# A helical minibinder for an AMP-binding enzyme domain

We begin with an 80-residue helical minibinder resting against strands, loops and helical residues of its target, a bacterial AMP-binding enzyme C-terminal domain-containing protein. Every structure here, and every outcome for binding, is a computational prediction rather than a measurement.

Target sequence: MVGRRATDLIKCGGFKIGAGEIETCLLEHPDVAEVAVVGEPDDDLGERIVAFVVARDPARPPPAEQLVDLVARALAPHKRPRDVRFVEALPRNAMGKVIKARLSRP

Starting binder: SLRLEARRFAEKMLRRQRKLMPSFKERKEVLRDPGFKQLMFDAIRDNFRDENPDFSPEMERVLRKEFDLAAEEILKMPNQ

The predicted pose of the binder on its target:
């Protein structure tokens, strides 16, 4: 078991929440092609959960609220993304892995 | 004292955790669900341990007691 442990856990509201389980949940949505979930600094929660989503059809992305509700129902309400950002592509290294550091903004 | 520190920490974390629930109804209901209540305590314990380098089984037992008492007080309050 090897991975990016520092970027796989989001400390939101005192919970340690796995970015990967949220990503897996969102990838089950038929209109989601790719997703990367990160924690961003949040003054109130410590970190807030943000989902960067590549829609299968860029002209017709699913409503952000539909994706938030999917996570809340399939996993748990406290694991829902606070923000969903639709993007044209996820940044990837030469190995094809998402570079989550390029998604977070100060 | 350890007991007072643990109680203040549990109360702070419970307020944060309950803010993540989408409704007032769910804010109480999560404390009645033994499985989710355990998840809430696990998160509180992990955060307390991160802030307390000398964390011990005794400190965990005290934290558990104060968490349970704080949760019971919330359940006794009128709904908000």
């Amino acid at each position: 078991m090897v991975g990016r442990r520092a970027t796989d856990l989001i400390k939101c509201g005192g919970f340690k929440i796995g970015a990967g389980e949220i990503e897996t949940c969102l990838l089950e949505h038929p209109d989601v092609a790719e997703v990367a979930v990160v924690g961003e600094p949040d003054d109130d929660l410590g970190e807030r959960i943000v989902a960067f989503v590549v829609a299968r059809d860029p002209a017709r992305p699913p409503p952000a609220e539909q994706l938030v509700d999917l996570v809340a129902r399939a996993l748990a309400p406290h694991k829902r993304p606070r923000d969903v950002r639709f993007v044209e592509a996820l940044p990837r290294n030469a190995m094809g892995k998402v570079i989550k550091a390029r998604l977070s903004r100060p | 004292s350890l007991r007072l520190e643990a109680r203040r920490f549990a109360e702070k974390m419970l307020r944060r955790q309950r803010k993540l629930m989408p409704s007032f109804k769910e804010r109480k209901e999560v404390l009645r669900d033994p499985g989710f209540k355990q998840l809430m305590f696990d998160a509180i314990r992990d955060n307390f341990r991160d802030e307390n380098p000398d964390f011990s089984p005794e400190m965990e037992r005290v934290l558990r007691k104060e968490f349970d008492l704080a949760a019971e007080e919330i359940l006794k309050m009128p709904n908000q």

Along the binder's first helix, M13, R16 and Q17 lie against the target's G14, G13 and F15, respectively, and K19 forms a salt bridge with the target's D44. Binder L20 nestles among target residues C12, F15, L45 and H78, while its backbone hydrogen-bonds to R80.

In the following loop, binder M21 and P22 meet the target's H78 and P77. From the third helix, F36 touches the target's F15 and H78, A43 touches F15, and N47 hydrogen-bonds to the backbone of G14.

In each round we compare a variant with the parent sequence, the best design so far.

## The helices facing target F15 and H78

Round 1 makes two substitutions in the first helix, Q17M and L20I, and the modelled interaction is essentially unchanged. Methionine rests on the target's F15 as glutamine did. Isoleucine keeps leucine's packing partners, though the backbone hydrogen bond to target R80 disappears. Similar bulk seems to be tolerated, and the parent stays.

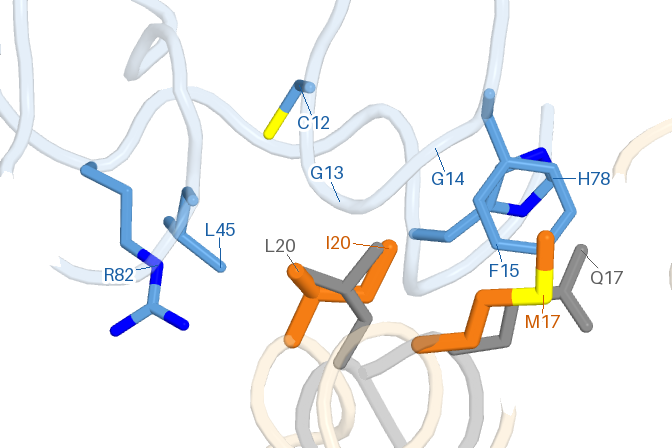
Binder L20I and Q17M near target C12, F15, L45 and H78, with old side chains gray, new ones orange and target residues blue. The close-ups each come from a single predicted structure, whose polar contacts are dashed; the discussion ignores those that don't recur across predictions.

Round 2 combines R16M in the first helix with F36Y in the third, for a large predicted gain. Methionine keeps arginine's contact with target G13. Tyrosine trades the target's F15 for P77, stays against H78, and hydrogen-bonds to both that histidine's side chain and its backbone. Elsewhere, binder E26 gains a salt bridge to target R80, and binder M21 leaves H78.

A ring that can both pack and hydrogen-bond plausibly suits histidine, but we cannot divide the credit between the substitutions. Both enter the parent sequence.

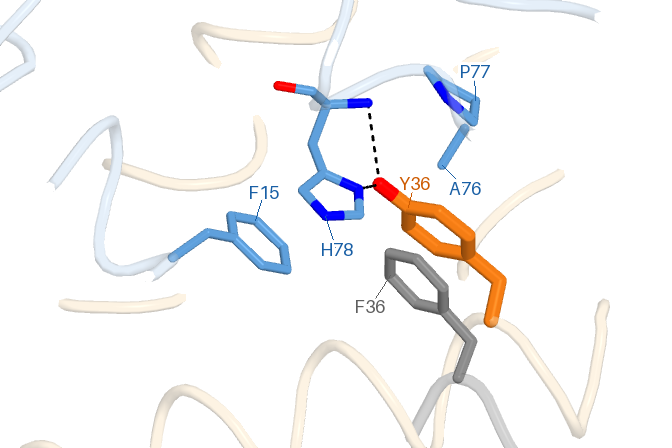
Binder F36Y beside target F15, A76, P77 and H78.

Round 3 tries M21V in the loop with Y36M and D50Y in the third helix, and is computed to be strongly unfavorable. The model cannot place this binder reliably. In the parent, M21 lies on target P77 and D50 only grazes target K16. Removing Y36's ring and hydroxyl is a reasonable suspect, though it is not tested alone.

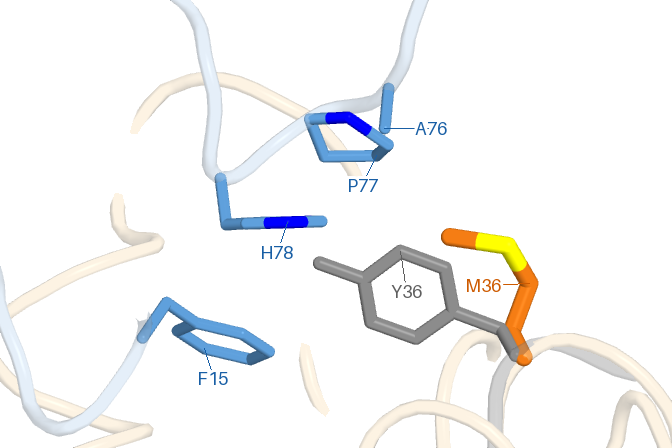
Binder Y36M, overlaid on the parent's pose, near target F15, P77 and H78.

With L39F and D50G, both in the third helix, round 4 brings a predicted loss. Position 39 merely brushes target F15 before and after, and position 50 loses its faint touch on target K16. These contacts explain little; glycine may make the helix less stable.

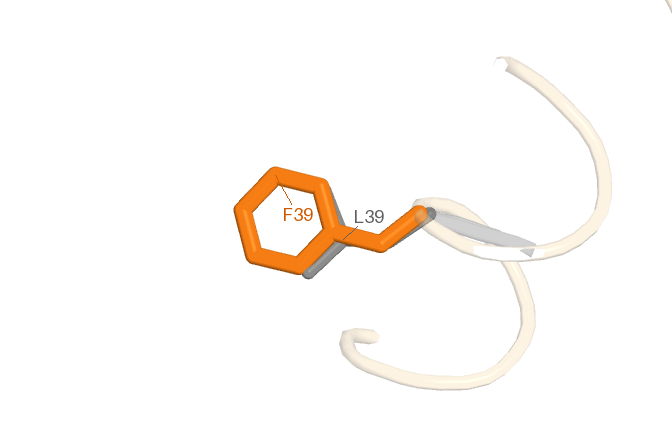
Binder L39F, with no target residue close enough to draw.

Round 5 pairs L20S in the first helix with M40Q in the third, and the modelled interaction gets much weaker. Serine retains target H78 and has backbone hydrogen bonds to R80 and R82, but gives up C12, F15 and L45. Glutamine packs against target F15, which methionine hardly reached.

Binder E26 also swaps its salt bridge for contact with target P77, while Y36 loses P77 and its bond to H78's backbone. A small polar residue probably leaves the hydrophobic patch around position 20 underfilled.

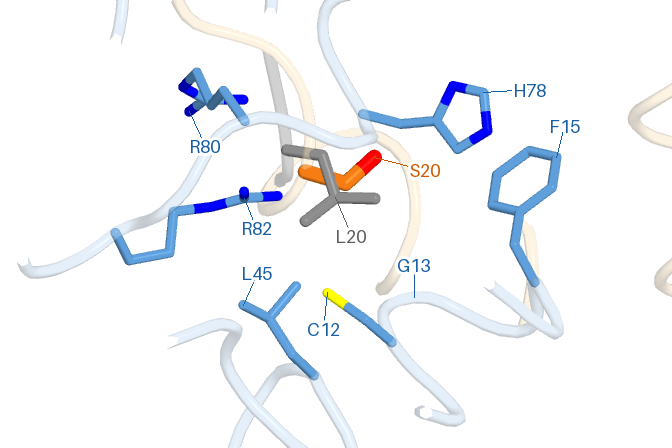
Binder L20S among target C12, F15, L45, H78, R80 and R82.

In round 6, M16V and A43E, in the first and third helices, make the design far less likely to bind, by the model. No dependable pose emerges. The parent's M16 covers target G13, and its A43 sits against target F15. Glutamate may be too large and charged for that spot, and valine is also a poorer helix former than methionine.

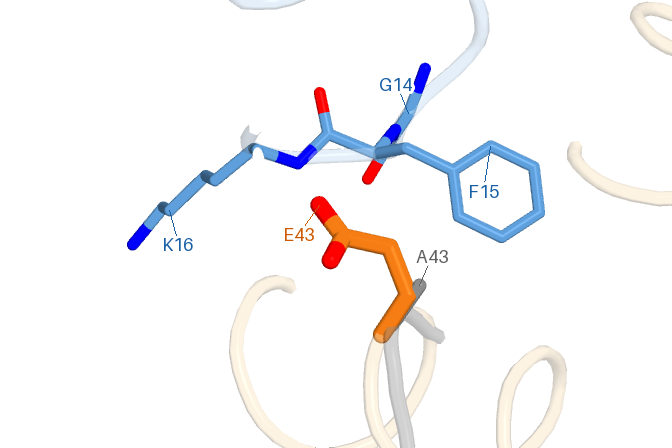
Binder A43E, overlaid on the parent's pose, near target G14, F15 and K16.

## Polar contacts and the loop beside target P77 and R80

Round 7 introduces E26M in the second helix and N47D in the third. The predicted loss is large, and the placement is uncertain. Methionine cannot reproduce E26's salt bridge to target R80. Aspartate lacks asparagine's side-chain hydrogen-bond donor, which may be what engages the target's G14 backbone. Either change could be responsible.

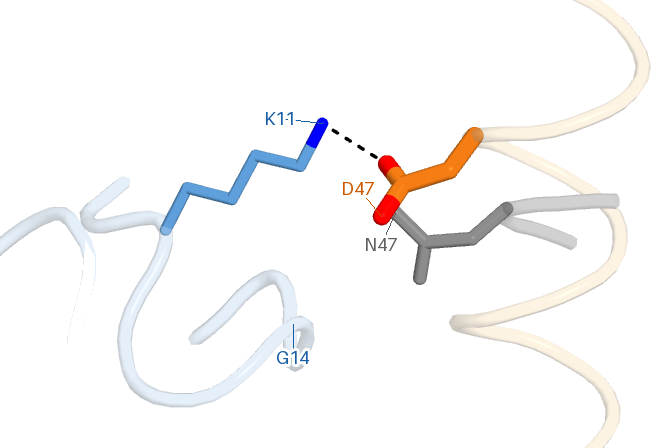
Binder N47D near target K11 and G14.

Round 8 changes only the loop, with S23D, and is computed to be unfavorable. Neither residue holds a lasting contact with the target, so the contacts offer no explanation. Altered loop geometry or repulsion from binder E26 is conceivable.

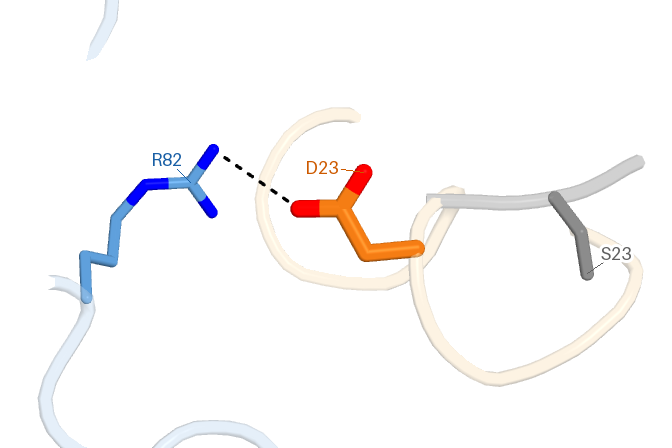
Binder S23D near target R82, with the parent overlaid on the new pose.

Round 9 brings L4R in the first helix together with M21F and P22L in the loop, and the modelled interaction gets stronger. Position 4 stays out of contact. Phenylalanine takes over the packing on target P77, and leucine takes over from proline against target R80, while binder L20 loses target C12.

The larger side chains may cover the proline ring and arginine's carbon chain better, although no substitution is isolated. All three are carried forward.

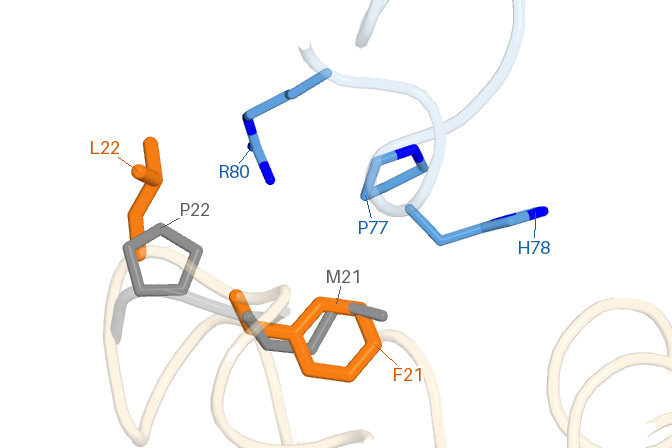
Binder M21F and P22L beside target P77, H78 and R80.

For round 10 we have L20V, F21Y and Y36V, and a large predicted loss. Valine 20 picks up target C12 and G13 but loses L45 and the backbone bond to R80. Tyrosine 21 adds target H78 to P77, whereas valine 36 has no stable contact at all.

Binder M13, Q17 and L39 gain contacts along target G13 to F15, but E26's salt bridge breaks. The new contacts apparently cannot make up for those surrendered.

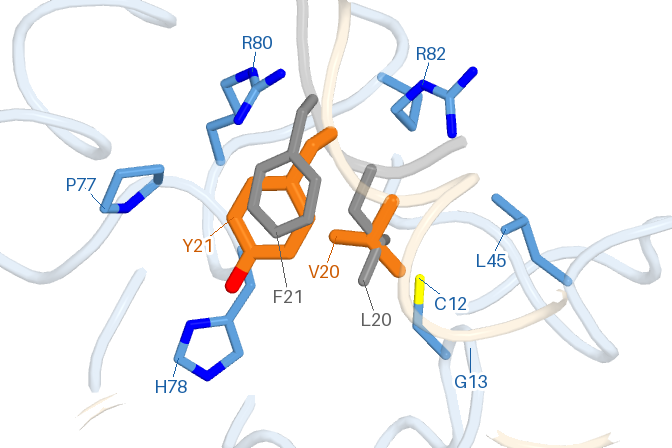
Binder L20V and F21Y near target C12, G13, L45, P77, H78 and R80.

Round 11 tests E26G alone, and the modelled interaction becomes much weaker. The salt bridge to target R80 vanishes, along with binder L22's packing on R80 and both of Y36's hydrogen bonds to target H78. Extra packing by binder M16, L20 and F21 does not compensate. Glutamate seems to steady this whole side of the interface, though glycine could also loosen the second helix.

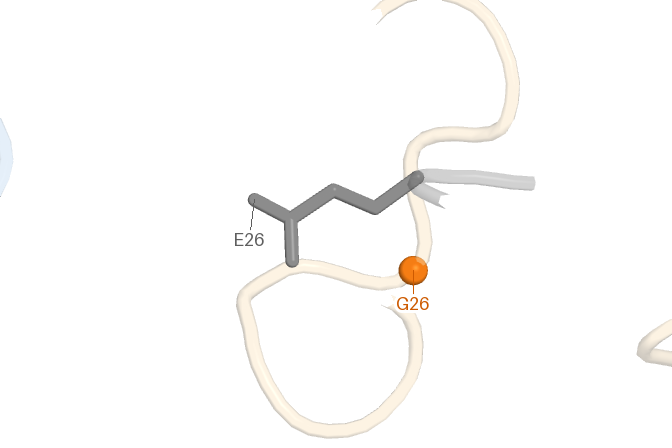
Binder E26G, with the parent overlaid on the new pose and no target residue close enough to draw.

## The central patch and the neighboring second helix

Round 12's single substitution, L20F, is computed to be highly unfavorable. Leucine fitted among the target's F15, L45 and H78; with phenylalanine, the model finds no convincing arrangement. The ring is probably too bulky or rigid, so hydrophobicity alone seems insufficient here.

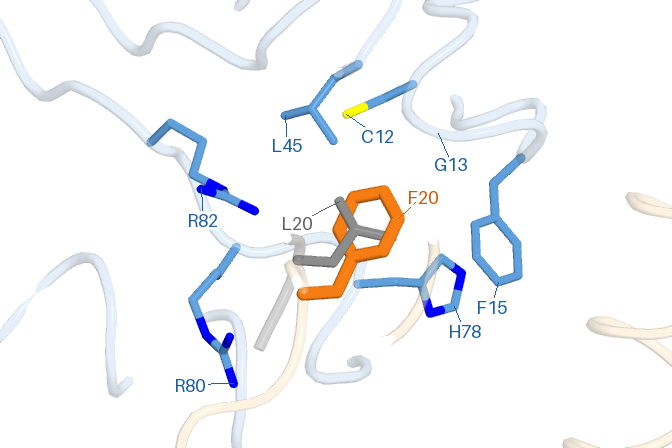
Binder L20F among target C12, F15, L45, H78 and R80.

After Q17F and A43F in round 13, the design is much less likely to bind, by the model. Both original residues touch target F15, and the variant has no trustworthy pose. Two added rings may crowd the target's own.

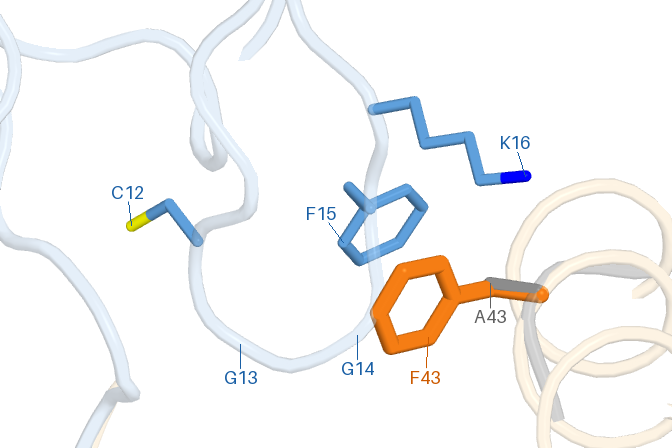
Binder A43F, overlaid on the parent's pose, near target G13, G14, F15 and K16.

Round 14 reverses a charge in the second helix with E29R, and predicted binding stays about level. Glutamate has no persistent target contact, and arginine only skims target P77, suggesting a peripheral position. We keep the parent.

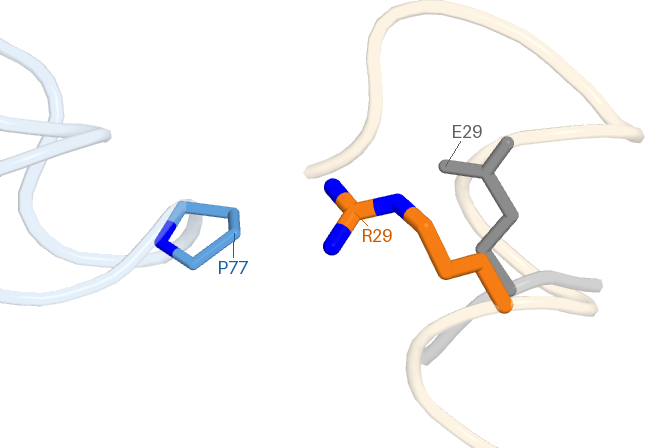
Binder E29R near target P77.

Round 15 makes R27F in the same helix and yields a predicted gain. Neither side chain steadily touches the target. Binder F21 adds packing on target H78, while L20 loses its backbone bond to target R80. The benefit may be indirect, through the seating of the loop, but the contacts do not settle it. F27 joins the parent sequence.

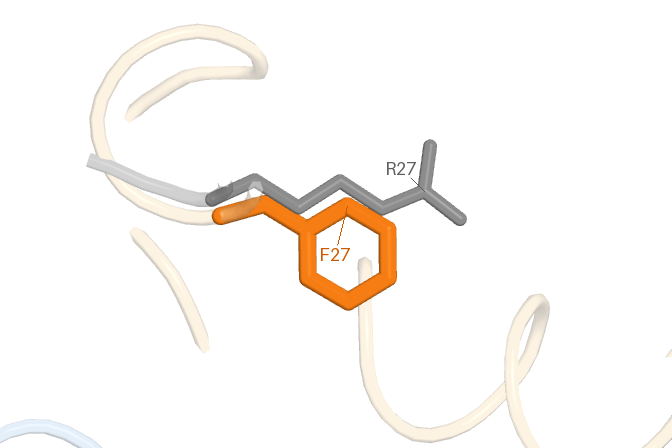
Binder R27F, with no target residue close enough to draw.

Round 16 combines Q17R, L22Y and A43D, and is computed to be very unfavorable. The model gives no reliable placement. In the parent, Q17 and A43 contact target F15, and L22 contacts target R80. Charges beside the F15 ring may be costly to bury, but the tyrosine could contribute too.

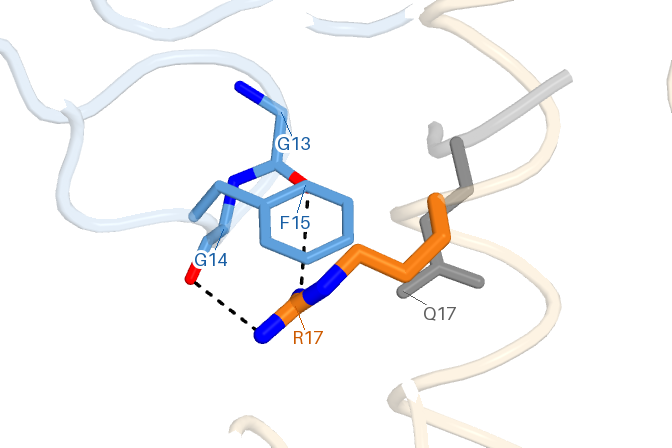
Binder Q17R near target G13, G14 and F15.

## The whole interface

The best design is the one from round 15, carrying L4R, R16M, M21F, P22L, R27F and F36Y. It shows a large predicted gain over the start, and its interface is modelled with confidence.

Final binder: SLRREARRFAEKMLRMQRKLFLSFKEFKEVLRDPGYKQLMFDAIRDNFRDENPDFSPEMERVLRKEFDLAAEEILKMPNQ

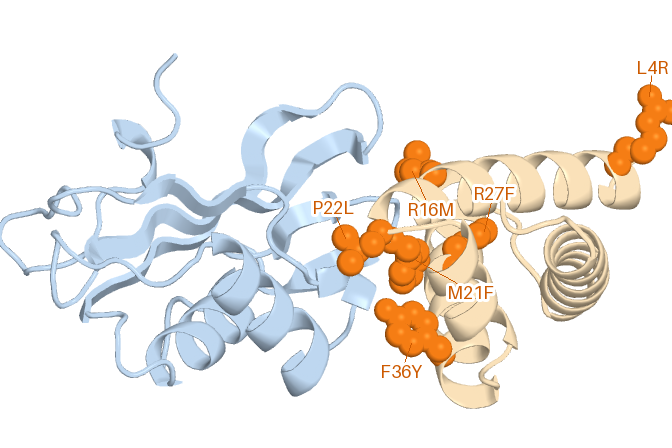
The final complex, with the target pale blue, the binder pale orange and side chains that differ from the start as orange spheres.

What does this target want? The predictions favor a medium-sized aliphatic residue at binder position 20, against target F15, L45 and H78: leucine, or perhaps isoleucine. They favor tyrosine at 36, packing and hydrogen-bonding with target H78, and glutamate at 26, paired with target R80.

Around these, the favored design places hydrophobic M16, F21 and L22 against target G13, P77 and R80, respectively. It keeps uncharged Q17 and small A43 beside target F15, K19 paired with target D44, and N47 bonded to the target's G14 backbone. F27 helps in the model without steady contact.

The predictions argue against phenylalanine at 20, aspartate at 23 and glycine at 26. With less certainty, because these substitutions came in combinations, they also discourage shrinking position 20, giving up Y36, and putting rings or charges at 17 and 43.